Student: One arginine stands out on the target, a YcfA family protein: it projects from a strand and pairs with acidic residues from both chains of an antibody Fv.

Target: MTKKLPRITASEIIKVLEQKGFKLARQSGSHKIYRNAKGLRVTVSFHSGKILHPKLLKSILNDADITVEELRKILKK

Starting Fv: VH: EVQLVESGGGLVQPGGSLRLSCAASGFDIINKLMHWVRQAPGKGLEWVGWIFGGDGDTDYADSVKGRFTISADTSKNTAYLQMNSLRAEDTAVYYCAREGRGLDYWGQGTLVTVSS VL: DIQMTQSPSSLSASVGDRVTITCRASQDISDFLAWYQQKPGKAPKLLIYSTSYLRSGVPSRFSGSGSGTDFTLTISSLQPEDFATYYCQQDRGNRFTFGQGTKVEIK

Predicted complex (target, then binder):
Amino acid sequence: MTKKLPRITASEIIKVLEQKGFKLARQSGSHKIYRNAKGLRVTVSFHSGKILHPKLLKSILNDADITVEELRKILKK
Amino acid sequence: EVQLVESGGGLVQPGGSLRLSCAASGFDIINKLMHWVRQAPGKGLEWVGWIFGGDGDTDYADSVKGRFTISADTSKNTAYLQMNSLRAEDTAVYYCAREGRGLDYWGQGTLVTVSS
Amino acid sequence: DIQMTQSPSSLSASVGDRVTITCRASQDISDFLAWYQQKPGKAPKLLIYSTSYLRSGVPSRFSGSGSGTDFTLTISSLQPEDFATYYCQQDRGNRFTFGQGTKVEIK
């Protein structure tokens, strides 16, 4: 079975993306678009302090090619 | 499989209103920018606007601002284009498209004809 | 808004020719440029994103280059199925804009 999905904010997933080599490429309104050197592109809805909806977090992880286990490991550091 | 299906096109008189739908499958629109792009007969592509499914934030081309409204219902995984105060120059095929790495998936389009 | 100007508006070429289409932005868009192919009666298809990355399934004869304001789509050896209209599009700003299109006809 899949590991439990952490309950984290947009700020927290953005830090994870940055550790995985993503950089902010474009910001439109409340959403930010991140890209890495492989051309992967991830959109994050930024609302300060708000816990991401599980579907949003899963979508971000899939687009970034980050597993839940990798996420949990990064967050424990 | 990612699919987008537009519906709601048809014939409408100038000044009238019409609502288009874009039903998405194979992904959730909640974390995607969804776009409307139109193409008048024999003409090029014109961007109409976008919505971010997760928070409802929108932006529009100047040519439609104030007359068109984009909305989304994430529970139905569907985006909408409400078109009011329609003019002859709004006659076009209307596409919805998903923003991923570029506009990577498009629907088949739905024709809107504005004519007396 | 950022204006996108394509050149040429149309061209005719033979199978096997190298075809070059250019796109100029009215201001710096870094590498936020995409190319689309559209055949008559069909929706556009994404070919290239972020200036130079081919979408999965796009033949390697297509390539993109440029940065800032000047961008190029190249078809290294034109095939009969490449008869289409090509559009550049910027996604740097909040509001997207397309070039006017380039119709490629096979001689």

Tutor: That is Arg41. Residues marked HC or LC belong to the antibody's heavy or light chain, and all others to the target, with each chain numbered sequentially. Every structure and binding outcome here is a computed prediction, with no assay behind it.

Student: The starting Fv is the reference. What does HC D28I do? HC Asp28, in CDR-H1, only grazes Lys55.

Tutor: It is predicted to diminish binding, and the variant has no reliable pose. Even a loosely placed negative charge may help near that lysine.

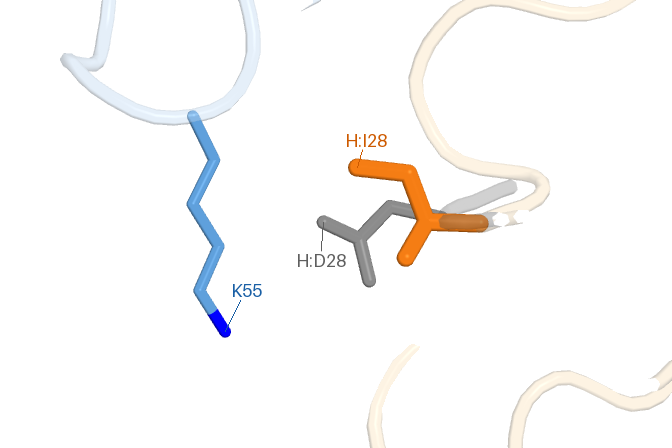
HC D28I beside Lys55, with the old side chain gray, the new one orange and target residues blue. These views use one predicted model apiece and draw its polar contacts as dashes; some don't hold up in repeat predictions, and the text doesn't count them.

Student: In the same loop, HC Lys32 forms a salt bridge with Asp63. What about HC K32L?

Tutor: Predicted binding is much weaker, with no trustworthy placement. Leucine cannot pair with a carboxylate, so the helix bearing Asp63 probably loses an anchor.

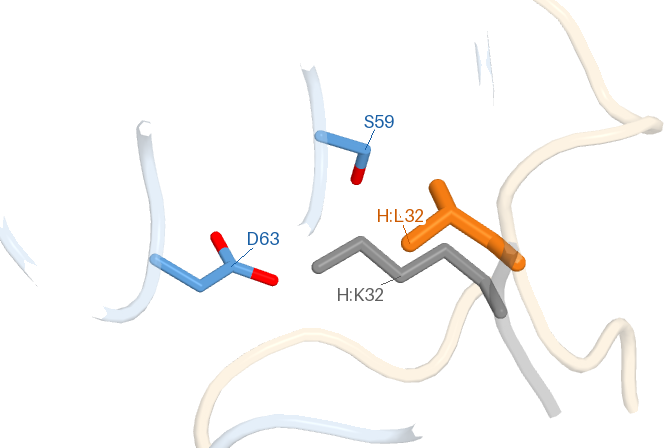
HC K32L with Ser59 and Asp63.

Student: And LC G93P, where the CDR-L3 glycine brushes Arg26?

Tutor: That is expected to reduce affinity. The pose is uncertain, but proline may restrict a backbone shape that glycine allows.

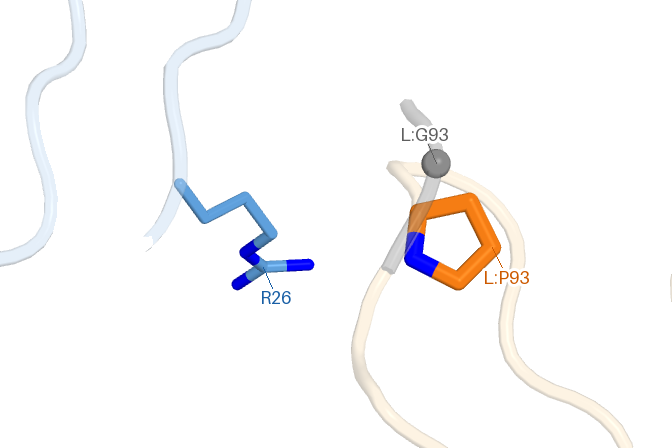
LC G93P next to Arg26.

Student: HC G102W puts a large ring in CDR-H3, where glycine hardly reaches Arg41.

Tutor: The complex is predicted to be destabilized, and no clear arrangement emerges. There may be too little room for tryptophan.

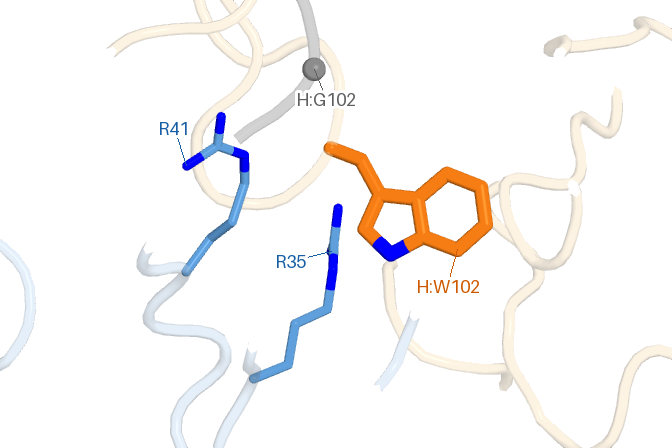
HC G102W with Arg35 and Arg41.

Student: LC Tyr49 is a framework residue resting against Gly39. How does LC Y49P fare?

Tutor: It is predicted to diminish binding sharply, leaving no dependable pose. Proline removes the ring and could also distort the framework leading into CDR-L2.

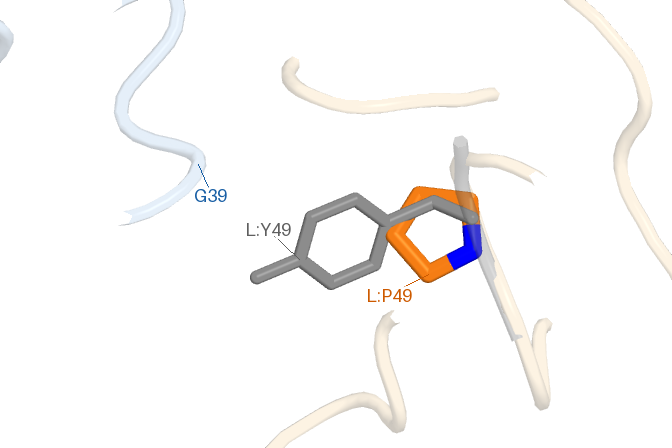
LC Y49P near Gly39, with the variant overlaid on the reference's pose.

Student: HC Glu99, in CDR-H3, makes salt bridges to both Arg26 and Arg41. What happens with HC E99P?

Tutor: Predicted binding is weaker, and the docking is unresolved. The arginines lose a shared counter-charge, though proline's backbone constraint could matter too.

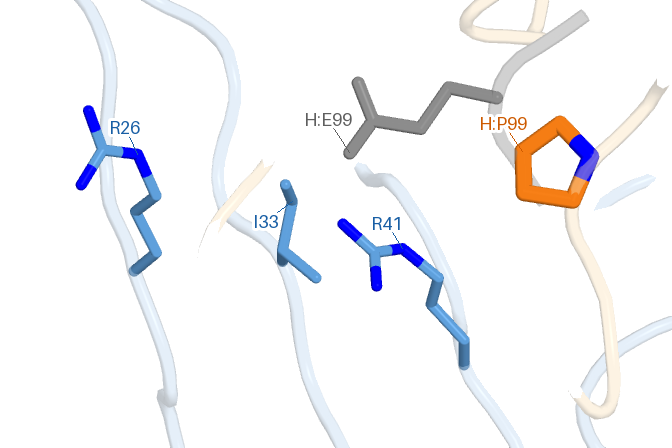
HC E99P with Arg26, Ile33 and Arg41.

Student: What of LC F32W? The phenylalanine, in CDR-L1, lies against Ala25 and Arg35.

Tutor: This edit is predicted to boost binding. Tryptophan keeps both contacts and also reaches Arg26 and Arg41. Its broad, electron-rich ring plausibly suits a surface lined with arginines. The variant becomes the reference.

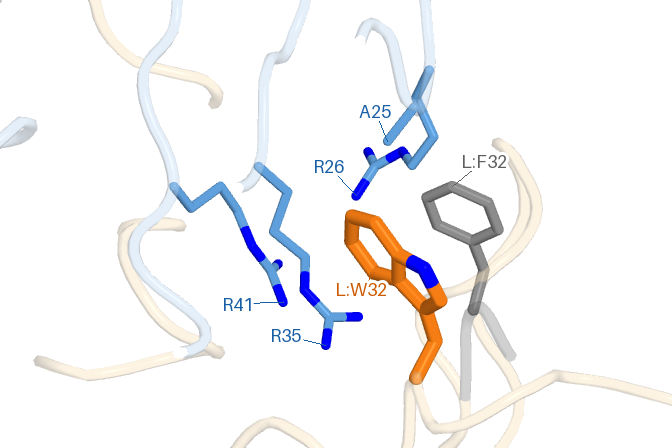
LC F32W among Ala25, Arg26, Arg35 and Arg41.

Student: In that reference, LC Asn94 of CDR-L3 just skims Arg26, Gln27 and Ser28. What does LC N94D do?

Tutor: Expected affinity falls steeply, and the variant cannot be placed with confidence. Such light contacts don't explain the size of the drop, although aspartate does lack the amide's hydrogen-bond donor.

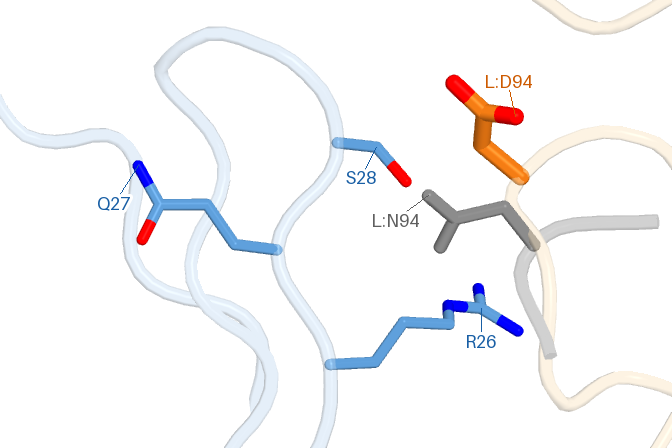
LC N94D with Arg26, Gln27 and Ser28.

Student: Nearby, LC Asp91 has a backbone hydrogen bond with Arg26 and a salt bridge to Arg41. And LC D91R?

Tutor: It is predicted to destabilize the complex severely, with no convincing pose. Reversing the charge likely turns attraction to Arg41 into repulsion.

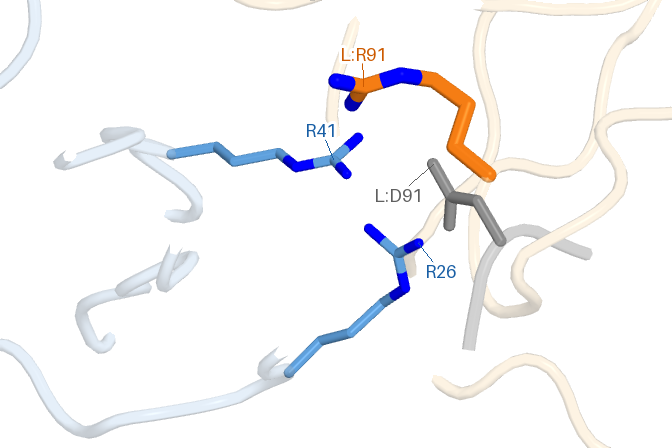
LC D91R with Arg26 and Arg41.

Student: HC L33E replaces a CDR-H1 leucine that nestles against His31 and Ile33.

Tutor: Predicted binding is essentially unchanged, so the reference stays. The glutamate forms a salt bridge with Arg26 and a hydrogen bond to His31, but HC Glu99 and LC Phe96 lose their hold on Arg26. Elsewhere, LC Trp32 reaches Ile33, and LC Tyr53 replaces LC Tyr49 against Gly39. Gains and losses seem to cancel.

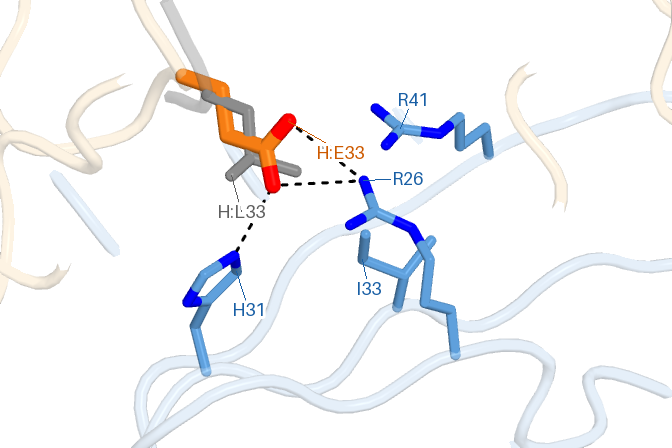
HC L33E with Arg26, His31, Ile33 and Arg41.

Student: In CDR-H2, HC Phe52 covers His31, Thr43 and Ser45. How about HC F52H?

Tutor: Expected affinity holds about level, and the edit is not carried forward. Histidine still leans on His31 and hydrogen-bonds to it and to Ser45, perhaps offsetting the lost packing.

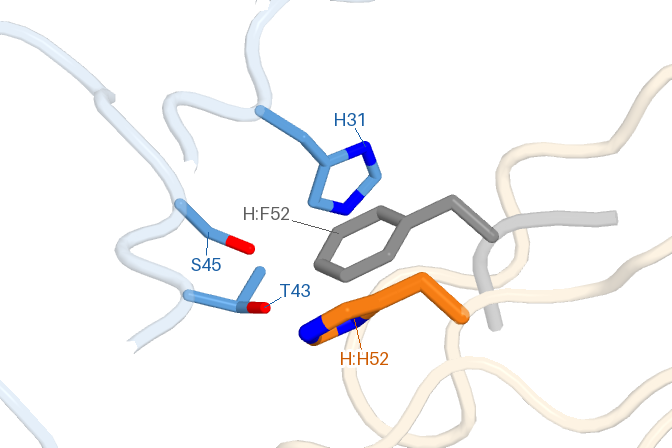
HC F52H with His31, Thr43 and Ser45.

Student: HC Gly54, in that same loop, makes no lasting contact with the target. What does HC G54Y do?

Tutor: Predicted binding is much stronger. Tyrosine settles against Leu56, probably covering a hydrophobic patch on the helix that glycine cannot reach. HC Asp57 also gains packing and a hydrogen bond with Ser30, and LC Tyr53 meets Gly39. This variant, which keeps LC Trp32, is the new reference.

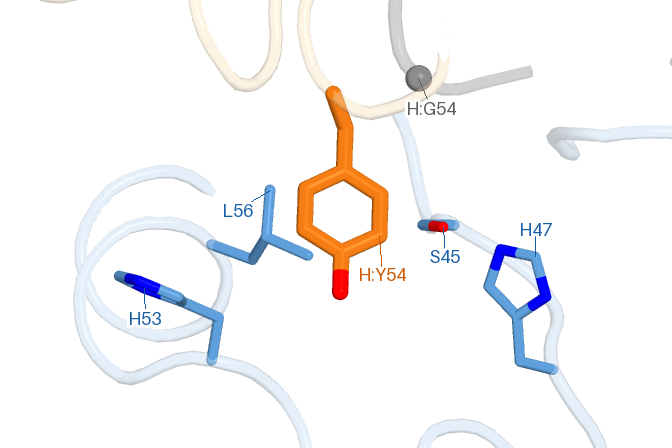
HC G54Y with Ser45, His47, His53 and Leu56.

Student: HC Leu33 now rests on His31. What about HC L33F?

Tutor: That is expected to reduce affinity. The ring still touches His31, but HC Trp50 loses that residue, HC Phe52 loses Ser45, and HC Asp55 shifts its hydrogen bond from Ser30 to His31. New links, from HC Asp28 to Lys55 and from LC Asn94 to Ser28, apparently don't compensate. Since glutamate is tolerated here, bulk is the likely problem.

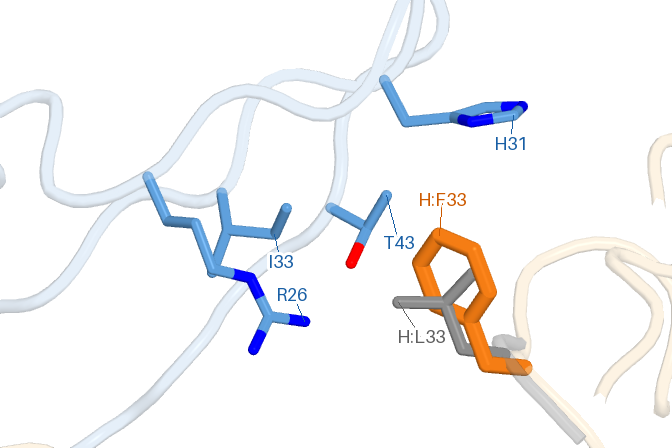
HC L33F with Arg26, His31, Ile33 and Thr43.

Student: LC Arg92, in CDR-L3, has only a glancing contact with Arg26. And LC R92E?

Tutor: Predicted binding weakens. Glutamate stays just as peripheral. LC Asn94 gains a hydrogen bond to Ser28, while HC Asp57 loses its contacts with Ser28 and Ser30. The effect may be indirect, as the local contacts offer no explanation.

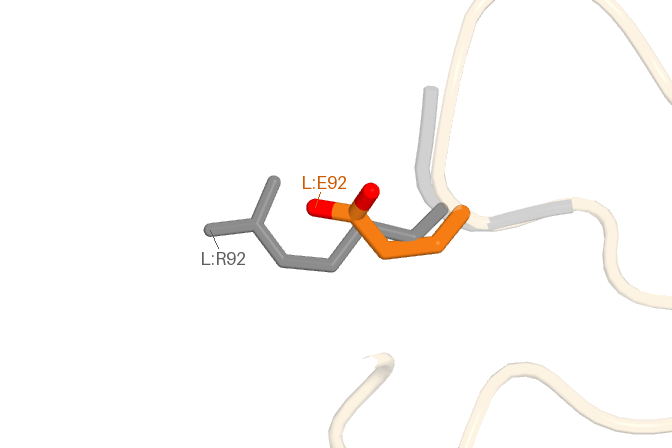
LC R92E, with no target residue close enough to be drawn.

Student: What does HC Y54K do, given that the tyrosine sits against Leu56?

Tutor: It is predicted to diminish binding. Lysine still touches Leu56, but LC Tyr53 slips off Gly39. A flexible, charged chain probably covers the leucine less well than a ring does.

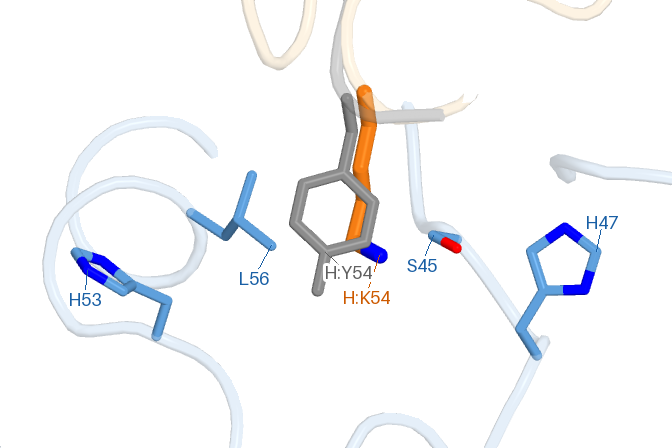
HC Y54K with Ser45, His47, His53 and Leu56.

Student: And HC F52S, at the phenylalanine spanning His31, Thr43 and Ser45?

Tutor: Expected affinity drops substantially. Serine touches and hydrogen-bonds to His31 but reaches neither of the others. HC Trp50 moves from His31 to Ser28, and hydrogen bonds from HC Asn31 to Ser59 and from HC Asp57 to Ser28 disappear. HC Tyr54 picks up Ser45 and HC Asp28 pairs with Lys55, seemingly to little avail. Histidine's result suggests that this position needs a ring's size and can accept some polarity.

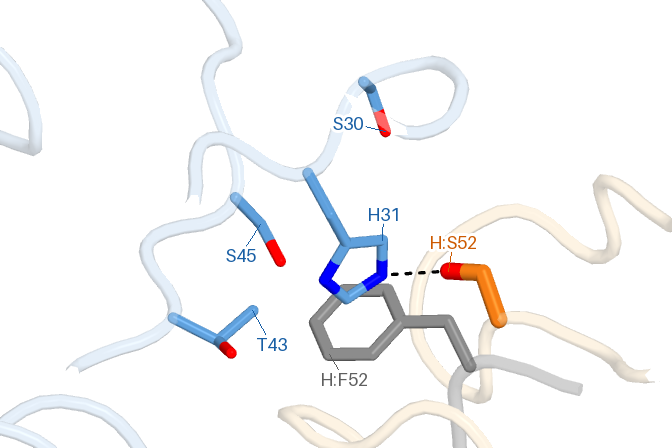
HC F52S with Ser30, His31, Thr43 and Ser45.

Student: Which design comes out best overall?

Tutor: The one carrying LC F32W and HC G54Y. Its predicted binding is much stronger than the starting Fv's, although the modelled interface is only moderately confident.

Final Fv: VH: EVQLVESGGGLVQPGGSLRLSCAASGFDIINKLMHWVRQAPGKGLEWVGWIFGYDGDTDYADSVKGRFTISADTSKNTAYLQMNSLRAEDTAVYYCAREGRGLDYWGQGTLVTVSS VL: DIQMTQSPSSLSASVGDRVTITCRASQDISDWLAWYQQKPGKAPKLLIYSTSYLRSGVPSRFSGSGSGTDFTLTISSLQPEDFATYYCQQDRGNRFTFGQGTKVEIK

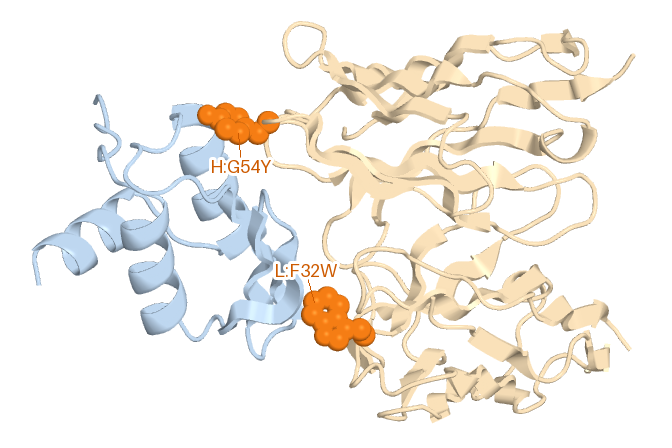
The whole final complex, with the target pale blue, the binder pale orange and the side chains that differ from the start as orange spheres.

Student: So what does this target want from a binder?

Tutor: The predictions favor well-placed charges with aromatic rings around them. HC Glu99 and LC Asp91 supply acids for the Arg26 and Arg41 pair, and HC Lys32 supplies a positive partner for Asp63. The favored rings are tryptophan at LC 32 against Arg35 and Arg41, tyrosine at HC 54 against Leu56, and phenylalanine or histidine at HC 52 over His31. LC Tyr49 is also worth keeping beside Gly39.

They disfavor removing or reversing those charges, losing HC Asp28, shrinking HC 52 to serine, and putting lysine at HC 54. They also argue against bulky rings at HC 33 and HC 102, and proline at LC 49, LC 93 or HC 99. Despite the target's arginines, extra acids at LC 92 or LC 94 are predicted to weaken binding, so a charge seems to help only in the right place.